The binder covers a patch of β-strands and neighbouring loops, part hydrophobic and part charged, on a secretion system C-terminal sorting domain-containing protein from Flavobacteriia. All structures and binding effects here are computed rather than measured, so they may be mistaken.

Target sequence: MKKQIITIALLISSLVSFSNTEIKNNYTDNNKKVTVEFKNVKKGHSLTIKDENGTKLYSETISENGNLSKILDVTSLDEGNYVIEMDKDYEIVIKRFQVSPNQVILLSNEEKVIFKPVIRNQENIVMVSKIEFDQEPTQIVIYFENEVIFSETIKNETLLNRVYKLDAEKKGSYKVFVYNQDRKYSNTFKI

Starting binder sequence: MPLKMSEEEERRIKQHHNIDMFIETLEEAGQLSEEEKRKLLEAPDLPEEEFQEVLREVLEKYSR

Predicted starting complex, target first:
Amino acid sequence: MKKQIITIALLISSLVSFSNTEIKNNYTDNNKKVTVEFKNVKKGHSLTIKDENGTKLYSETISENGNLSKILDVTSLDEGNYVIEMDKDYEIVIKRFQVSPNQVILLSNEEKVIFKPVIRNQENIVMVSKIEFDQEPTQIVIYFENEVIFSETIKNETLLNRVYKLDAEKKGSYKVFVYNQDRKYSNTFKI
Amino acid sequence: MPLKMSEEEERRIKQHHNIDMFIETLEEAGQLSEEEKRKLLEAPDLPEEEFQEVLREVLEKYSR
């Protein structure tokens, strides 16, 4: 496991020789650091850190395959709740941490995984699968040339499995959008 | 408007193609054993009731 230190913002004060020589403005000693681990990440996956309003504070594209361990220096963050997301090929791994005046706490009992839908086509056949353990609704919308030609919302299905047969004689651009848990996924293809 | 598809055509596609998509998802999320992977790959050839039971059994360990 490769460990990295990610500094969101770090300010270091130099020692000043005039008076309080033994007092450092502290500067770096408060050390609000948290270690986060993600398994089975691959080059191209995306790590982001967001505040509680969803504002992206940090983002990184993963450069190596494997299990990842990162040390996050969050000393400069305001007190509050934060979200770390690893956006992988088939899942989004969500971890949460809390910054308080004296420490940072990884909230390991609040970790969550959102499984991504898989959207594929073979000629005029569209296949959508999704694992949804949270029982949240999933909406599927199909466009042809920027016009909605189909839409449905699926509720209360843990194993979503849908197949749609498009009209092979309608040549042009198709887009399949899937919405779940305030996230959007898509696949675009031509017939 | 998607066209109508026979129950047999739809079942064939769901059982054989969508199982591969589930396997890819589960492999990234965790470690599928060879036995679990074999069960999933063989499940599309089972009667519908047994197919659903295999899916449920394998997916149980990934529920949160």

This 64-residue minibinder meets the target with its N-terminal loop, helix 1 and helix 3. Each variant is made from, and compared with, the best design so far, initially the starting sequence.

In binder helix 1, M21 rests against target V118, R120, M127 and S129. What happens to binding in the M21V variant? It is predicted to stay put, so M21 remains. Valine reaches only V118 and S129, but binder H17 now meets R120, which may offset the loss.

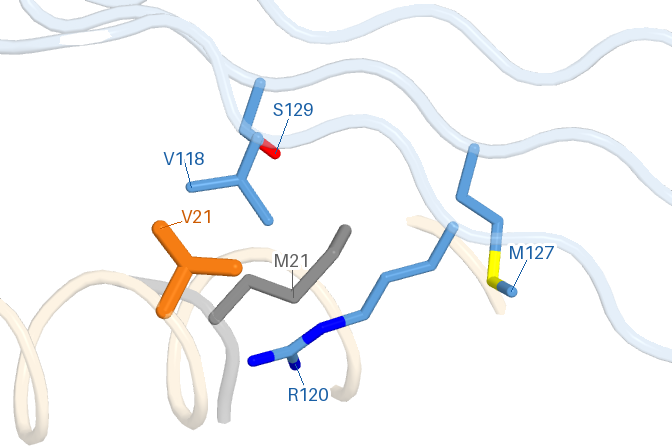
M21V near target V118, R120, M127 and S129, with the old side chain gray, the new one orange and target residues blue. Dashes in these pictures mark polar contacts in a single prediction; only those that persist from model to model count as bonds in the text.

Binder loop residue M5 touches target V163 and K165, while I13 in helix 1 covers target I125, M127 and V163. Would the binder bind better or worse after M5Y+I13Y? Worse, by prediction. Y5 adds I125, but Y13 loses M127, and binder L3 slips off target L166 and D167. The rings may be too bulky here, though neither can be blamed separately.

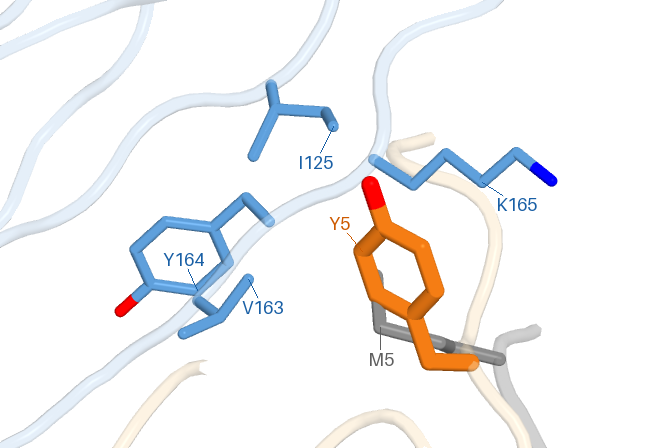
M5Y beside target I125, V163, Y164 and K165.

Binder E27 in helix 1 grazes target N40, and S63 in helix 3 meets target F133. Does E27Y+S63M weaken or strengthen the association? It greatly weakens the modelled association. M63 keeps F133, Y27 finds no lasting partner, and binder E24 loses its polar bonds to target Y90 and R120. These changes do not clearly explain so large a drop.

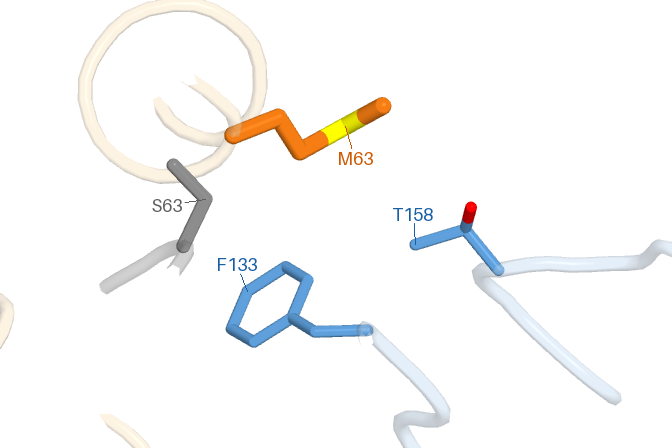
S63M with target F133 and T158.

Binder loop residue L3 forms a backbone-to-backbone hydrogen bond with target K165 and lies against K165, L166 and D167. Should L3D go into affinity maturation? No; it is expected to undermine binding. D3 makes no stable contact, and its neighbours P2 and M5 also lose packing. Aspartate, short and poorly suited to strand-like pairing, may loosen the whole segment.

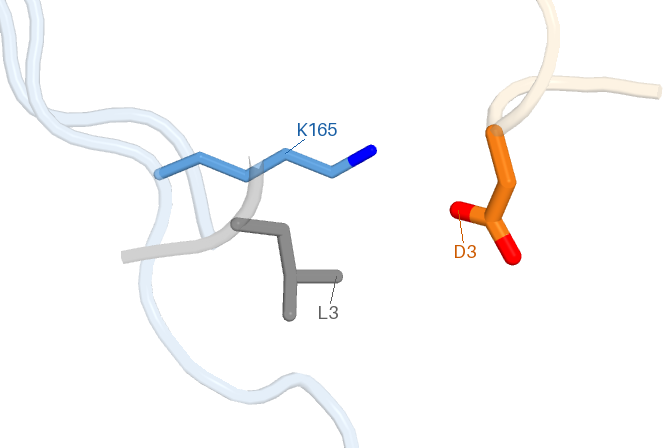
L3D near target K165, with the old binder laid onto the new pose.

Binder E27 only brushes target N40. Is E27Q a gain or a loss for binding, in your view? The prediction is a wash, and E27 stays. Glutamine brushes N40 just as lightly, suggesting that the charge at this edge matters little.

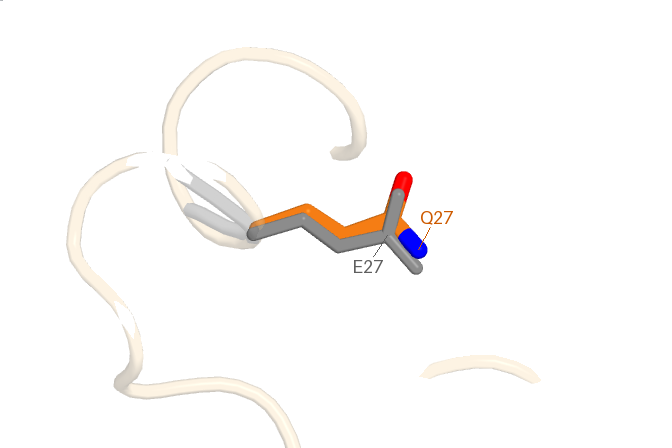
E27Q, with no target residue close enough to be drawn.

What happens to binding when L3E replaces the binder leucine lying along target K165, L166 and D167? Predicted binding holds steady, and L3 is retained. Glutamate loses L166 and sits near the like-charged D167, yet preserves the backbone bond to K165. Set beside L3D, this suggests that backbone pairing matters more than a hydrophobic side chain.

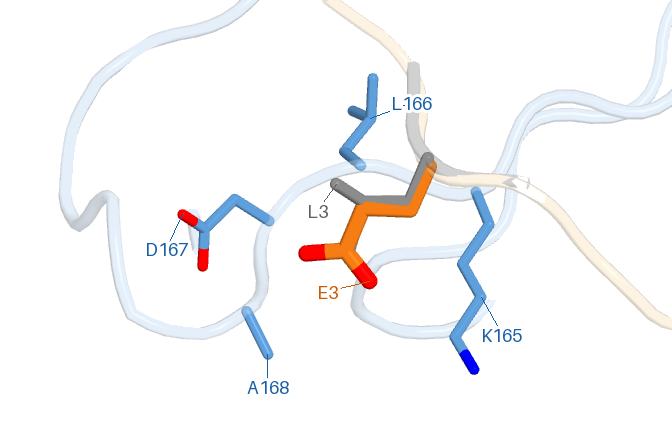
L3E alongside target K165, L166, D167 and A168.

In binder helix 1, E24 hydrogen-bonds to target Y90 and forms a salt bridge with target R120. Would binding be better or worse after E24G? Better, according to the prediction, making this the best design so far. Glycine gives up both bonds, but binder H17 now lies against target V118 and R120 and hydrogen-bonds to the V118 backbone. Removing glutamate may let the helix settle more favorably, or ease repulsion from the target's acidic D89 and E91.

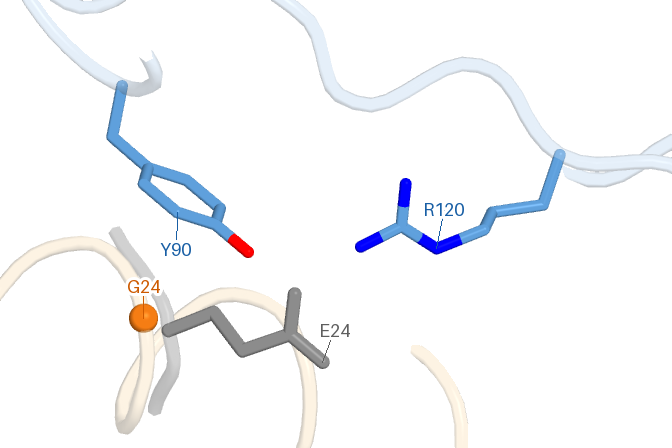
E24G with target Y90 and R120.

Binder D20, also in helix 1, forms a salt bridge with target R120. Does D20N weaken or strengthen the association? It is expected to do neither, so D20 stays. Asparagine only skims R120. The bridge may be worth little, as is common when water competes for both charges.

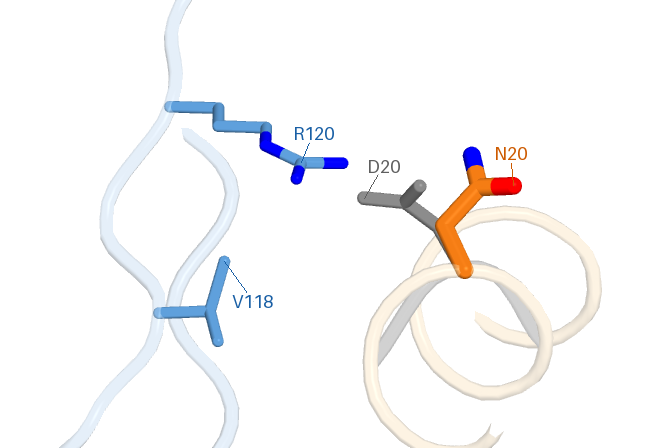
D20N near target V118 and R120.

Binder M21 now spans target V118, S129, K130 and I131, while T25, a turn along, touches target Y90 and F115. Should M21L+T25I be carried forward? No; computed binding falls sharply. I25 gains I131, but L21 loses K130 and I131, and binder H17 lets go of V118 and S129. The branched replacements may disturb how the helix lies on the strands, although their effects cannot be separated.

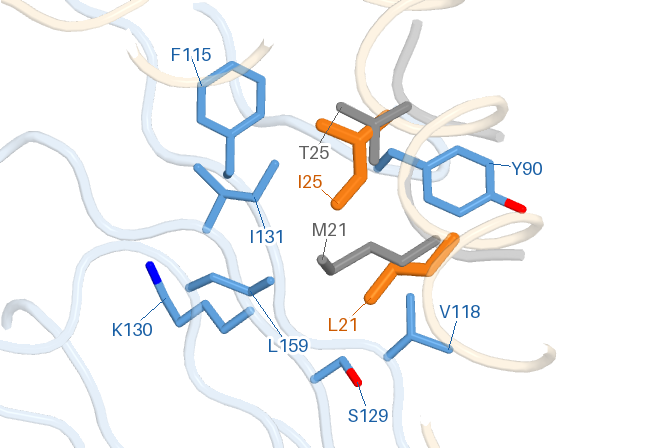
M21L+T25I among target Y90, F115, V118, S129, K130, I131 and L159.

N18 in binder helix 1 hydrogen-bonds to target N161. Would you call N18V a gain or a loss? It is a predicted gain, and joins E24G in the best design so far. Valine leaves N161 for target L159. Covering that leucine probably pays better than a polar bond that water can also supply.

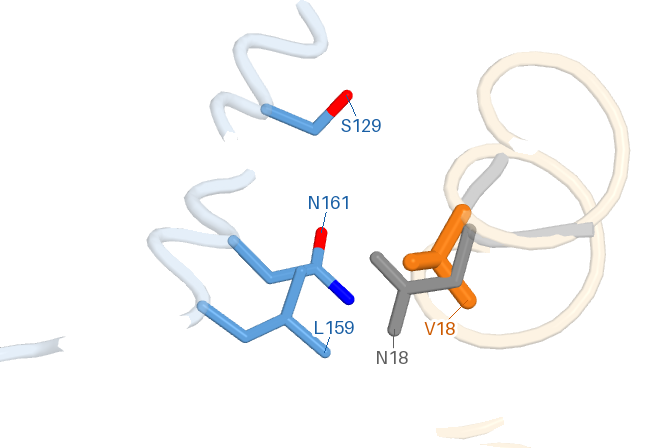
N18V with target S129, L159 and N161.

Binder G24 makes only glancing contact with target Y90. What happens to binding with G24N? It stays about level in the model, and glycine is kept. Asparagine restores packing against Y90, hinting that the earlier gain comes from removing glutamate more than from any need for glycine.

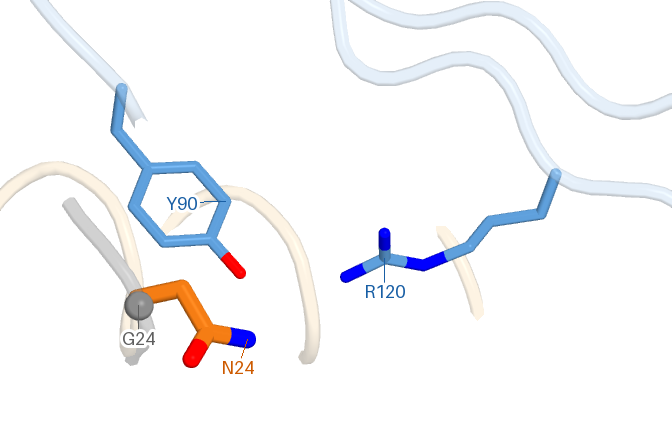
G24N beside target Y90 and R120.

K14 in binder helix 1 lies along target N161, R162 and V163, with a backbone hydrogen bond to N161. Would the binder bind better or worse after K14L? Worse, the computation suggests. Leucine keeps those contacts, yet binder Y62 in helix 3 loses target F115, I131 and F133. The local contacts do not explain the result; the cost may lie in that distant change.

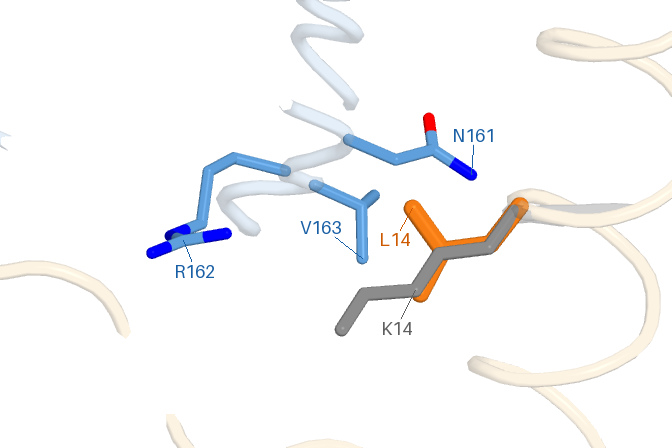
K14L against target N161, R162 and V163.

Binder A29 in helix 1 scarcely reaches target N40, while Y62 covers target F115, I131 and F133. Does A29R+Y62L weaken or strengthen the association? It strengthens the predicted association, and both mutations enter the best design so far. R29 lies against F115 and forms a salt bridge with target E91, while L62 retains both phenylalanines. Arginine plausibly suits this acidic, aromatic corner, but neither mutation is tested alone.

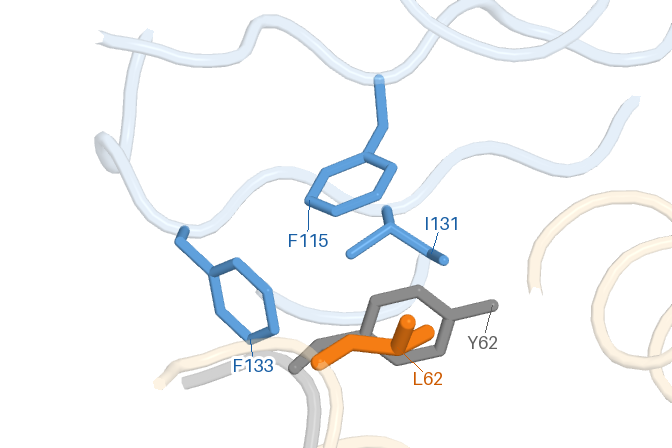
Y62L with target F115, I131 and F133.

Binder L62 now sits against target F115 and F133. Does L62R belong in affinity maturation? No; it is predicted to reduce binding. Arginine keeps F133 but loses F115, probably because a charged tip suits this hydrophobic patch less well than leucine does.

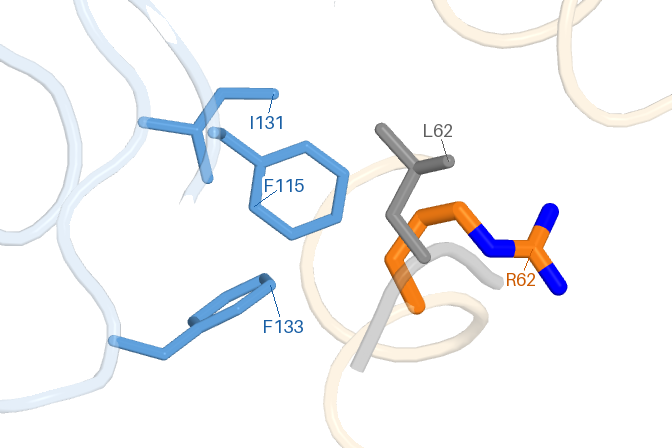
L62R near target F115, I131 and F133.

Binder M5 touches target V163 and K165, and E28 in helix 1 hydrogen-bonds to the backbone of target D89, Y90 and E91. Would you judge M5R+E28R a gain or a loss? It is a large predicted loss. Neither arginine holds a contact, the binder shifts position, and its first two residues lose contacts too. Despite the acidic side chains nearby, the target backbone probably needs a hydrogen-bond acceptor, which arginine's side chain cannot supply. R5 may also be repelled by K165, so the blame cannot be assigned to one mutation.

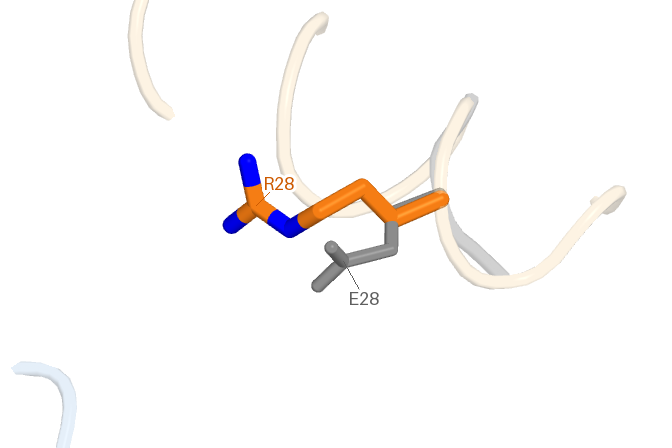
E28R, with the old binder laid onto the new pose and no target residue close enough to be drawn.

Binder S63 rests on target F133. What happens to binding with S63W? Little change is expected, and serine stays. Tryptophan meets the same phenylalanine and no new partner, so its extra bulk may be largely unused.

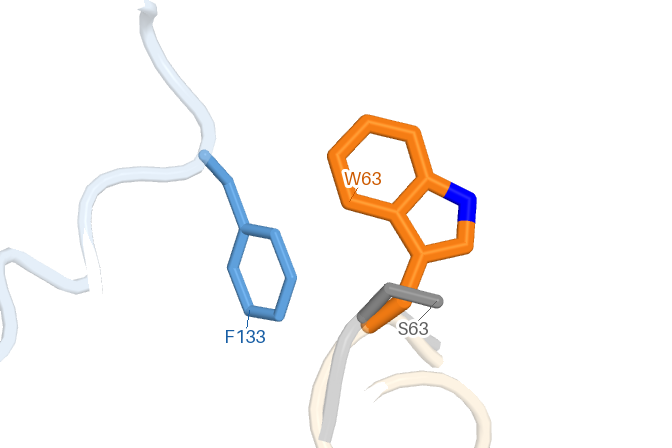
S63W beside target F133.

Binder K14 still lies along target N161, R162 and V163. Would binding be better or worse after K14R? Neither; modelled binding is similar, and lysine remains. Arginine keeps N161 and V163 but loses R162 and the backbone hydrogen bond. Together with K14L, this hints that a long, positive side chain matters more than those particular contacts.

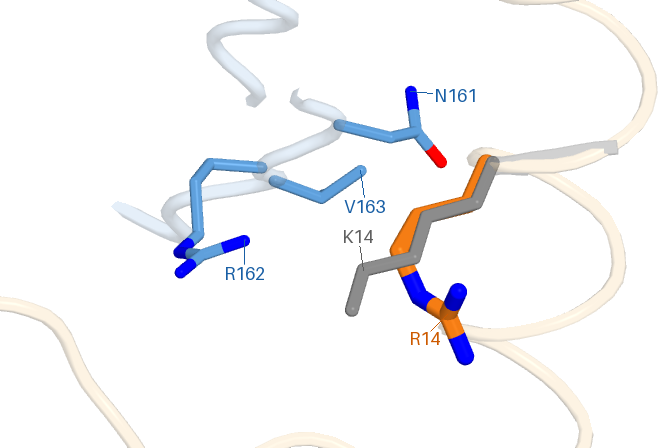
K14R with target N161, R162 and V163.

The best design overall carries N18V+E24G+A29R+Y62L. It is predicted to bind far better than the start, with a confidently modelled interface.

Final binder sequence: MPLKMSEEEERRIKQHHVIDMFIGTLEERGQLSEEEKRKLLEAPDLPEEEFQEVLREVLEKLSR

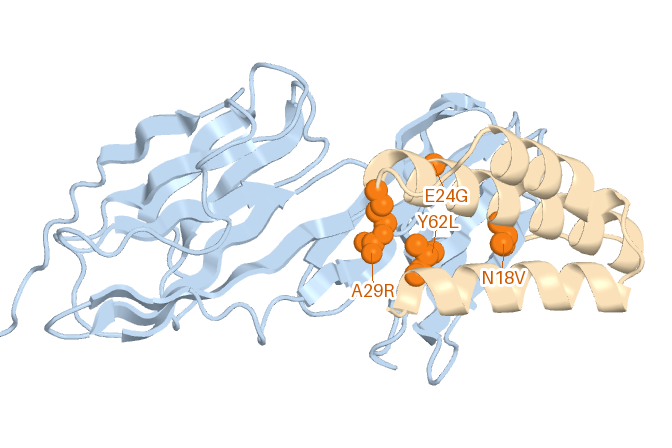
The whole final complex, with the target pale blue, the binder pale orange and the side chains that differ from the start as orange spheres.

The predictions favor a binder that covers the target's hydrophobic strand surface and holds its backbone at either side. In the binder's N-terminal loop, position 3 needs to preserve pairing with target K165, as leucine and glutamate do, while P2 and M5 add packing. At the far end of helix 1, E28 accepts hydrogen bonds from the backbone of target D89 to E91, and R29 pairs with the E91 side chain.

Between these anchors, binder I13, H17, V18, M21, F22 and T25 carry the interface. The models prefer a small hydrophobic residue at 18 facing target L159, an uncharged glycine or asparagine at 24, and lysine or arginine at 14. In helix 3, binder L59 and L62 supply hydrophobic cover around target F133. Binder positions 20, 21, 27 and 63 each tolerate the single mutation tried, without predicted benefit.

The predictions argue against aspartate at 3, leucine at 14, arginine at 62 and paired tyrosines at 5 and 13, and most strongly against the combinations E27Y+S63M, M21L+T25I and M5R+E28R.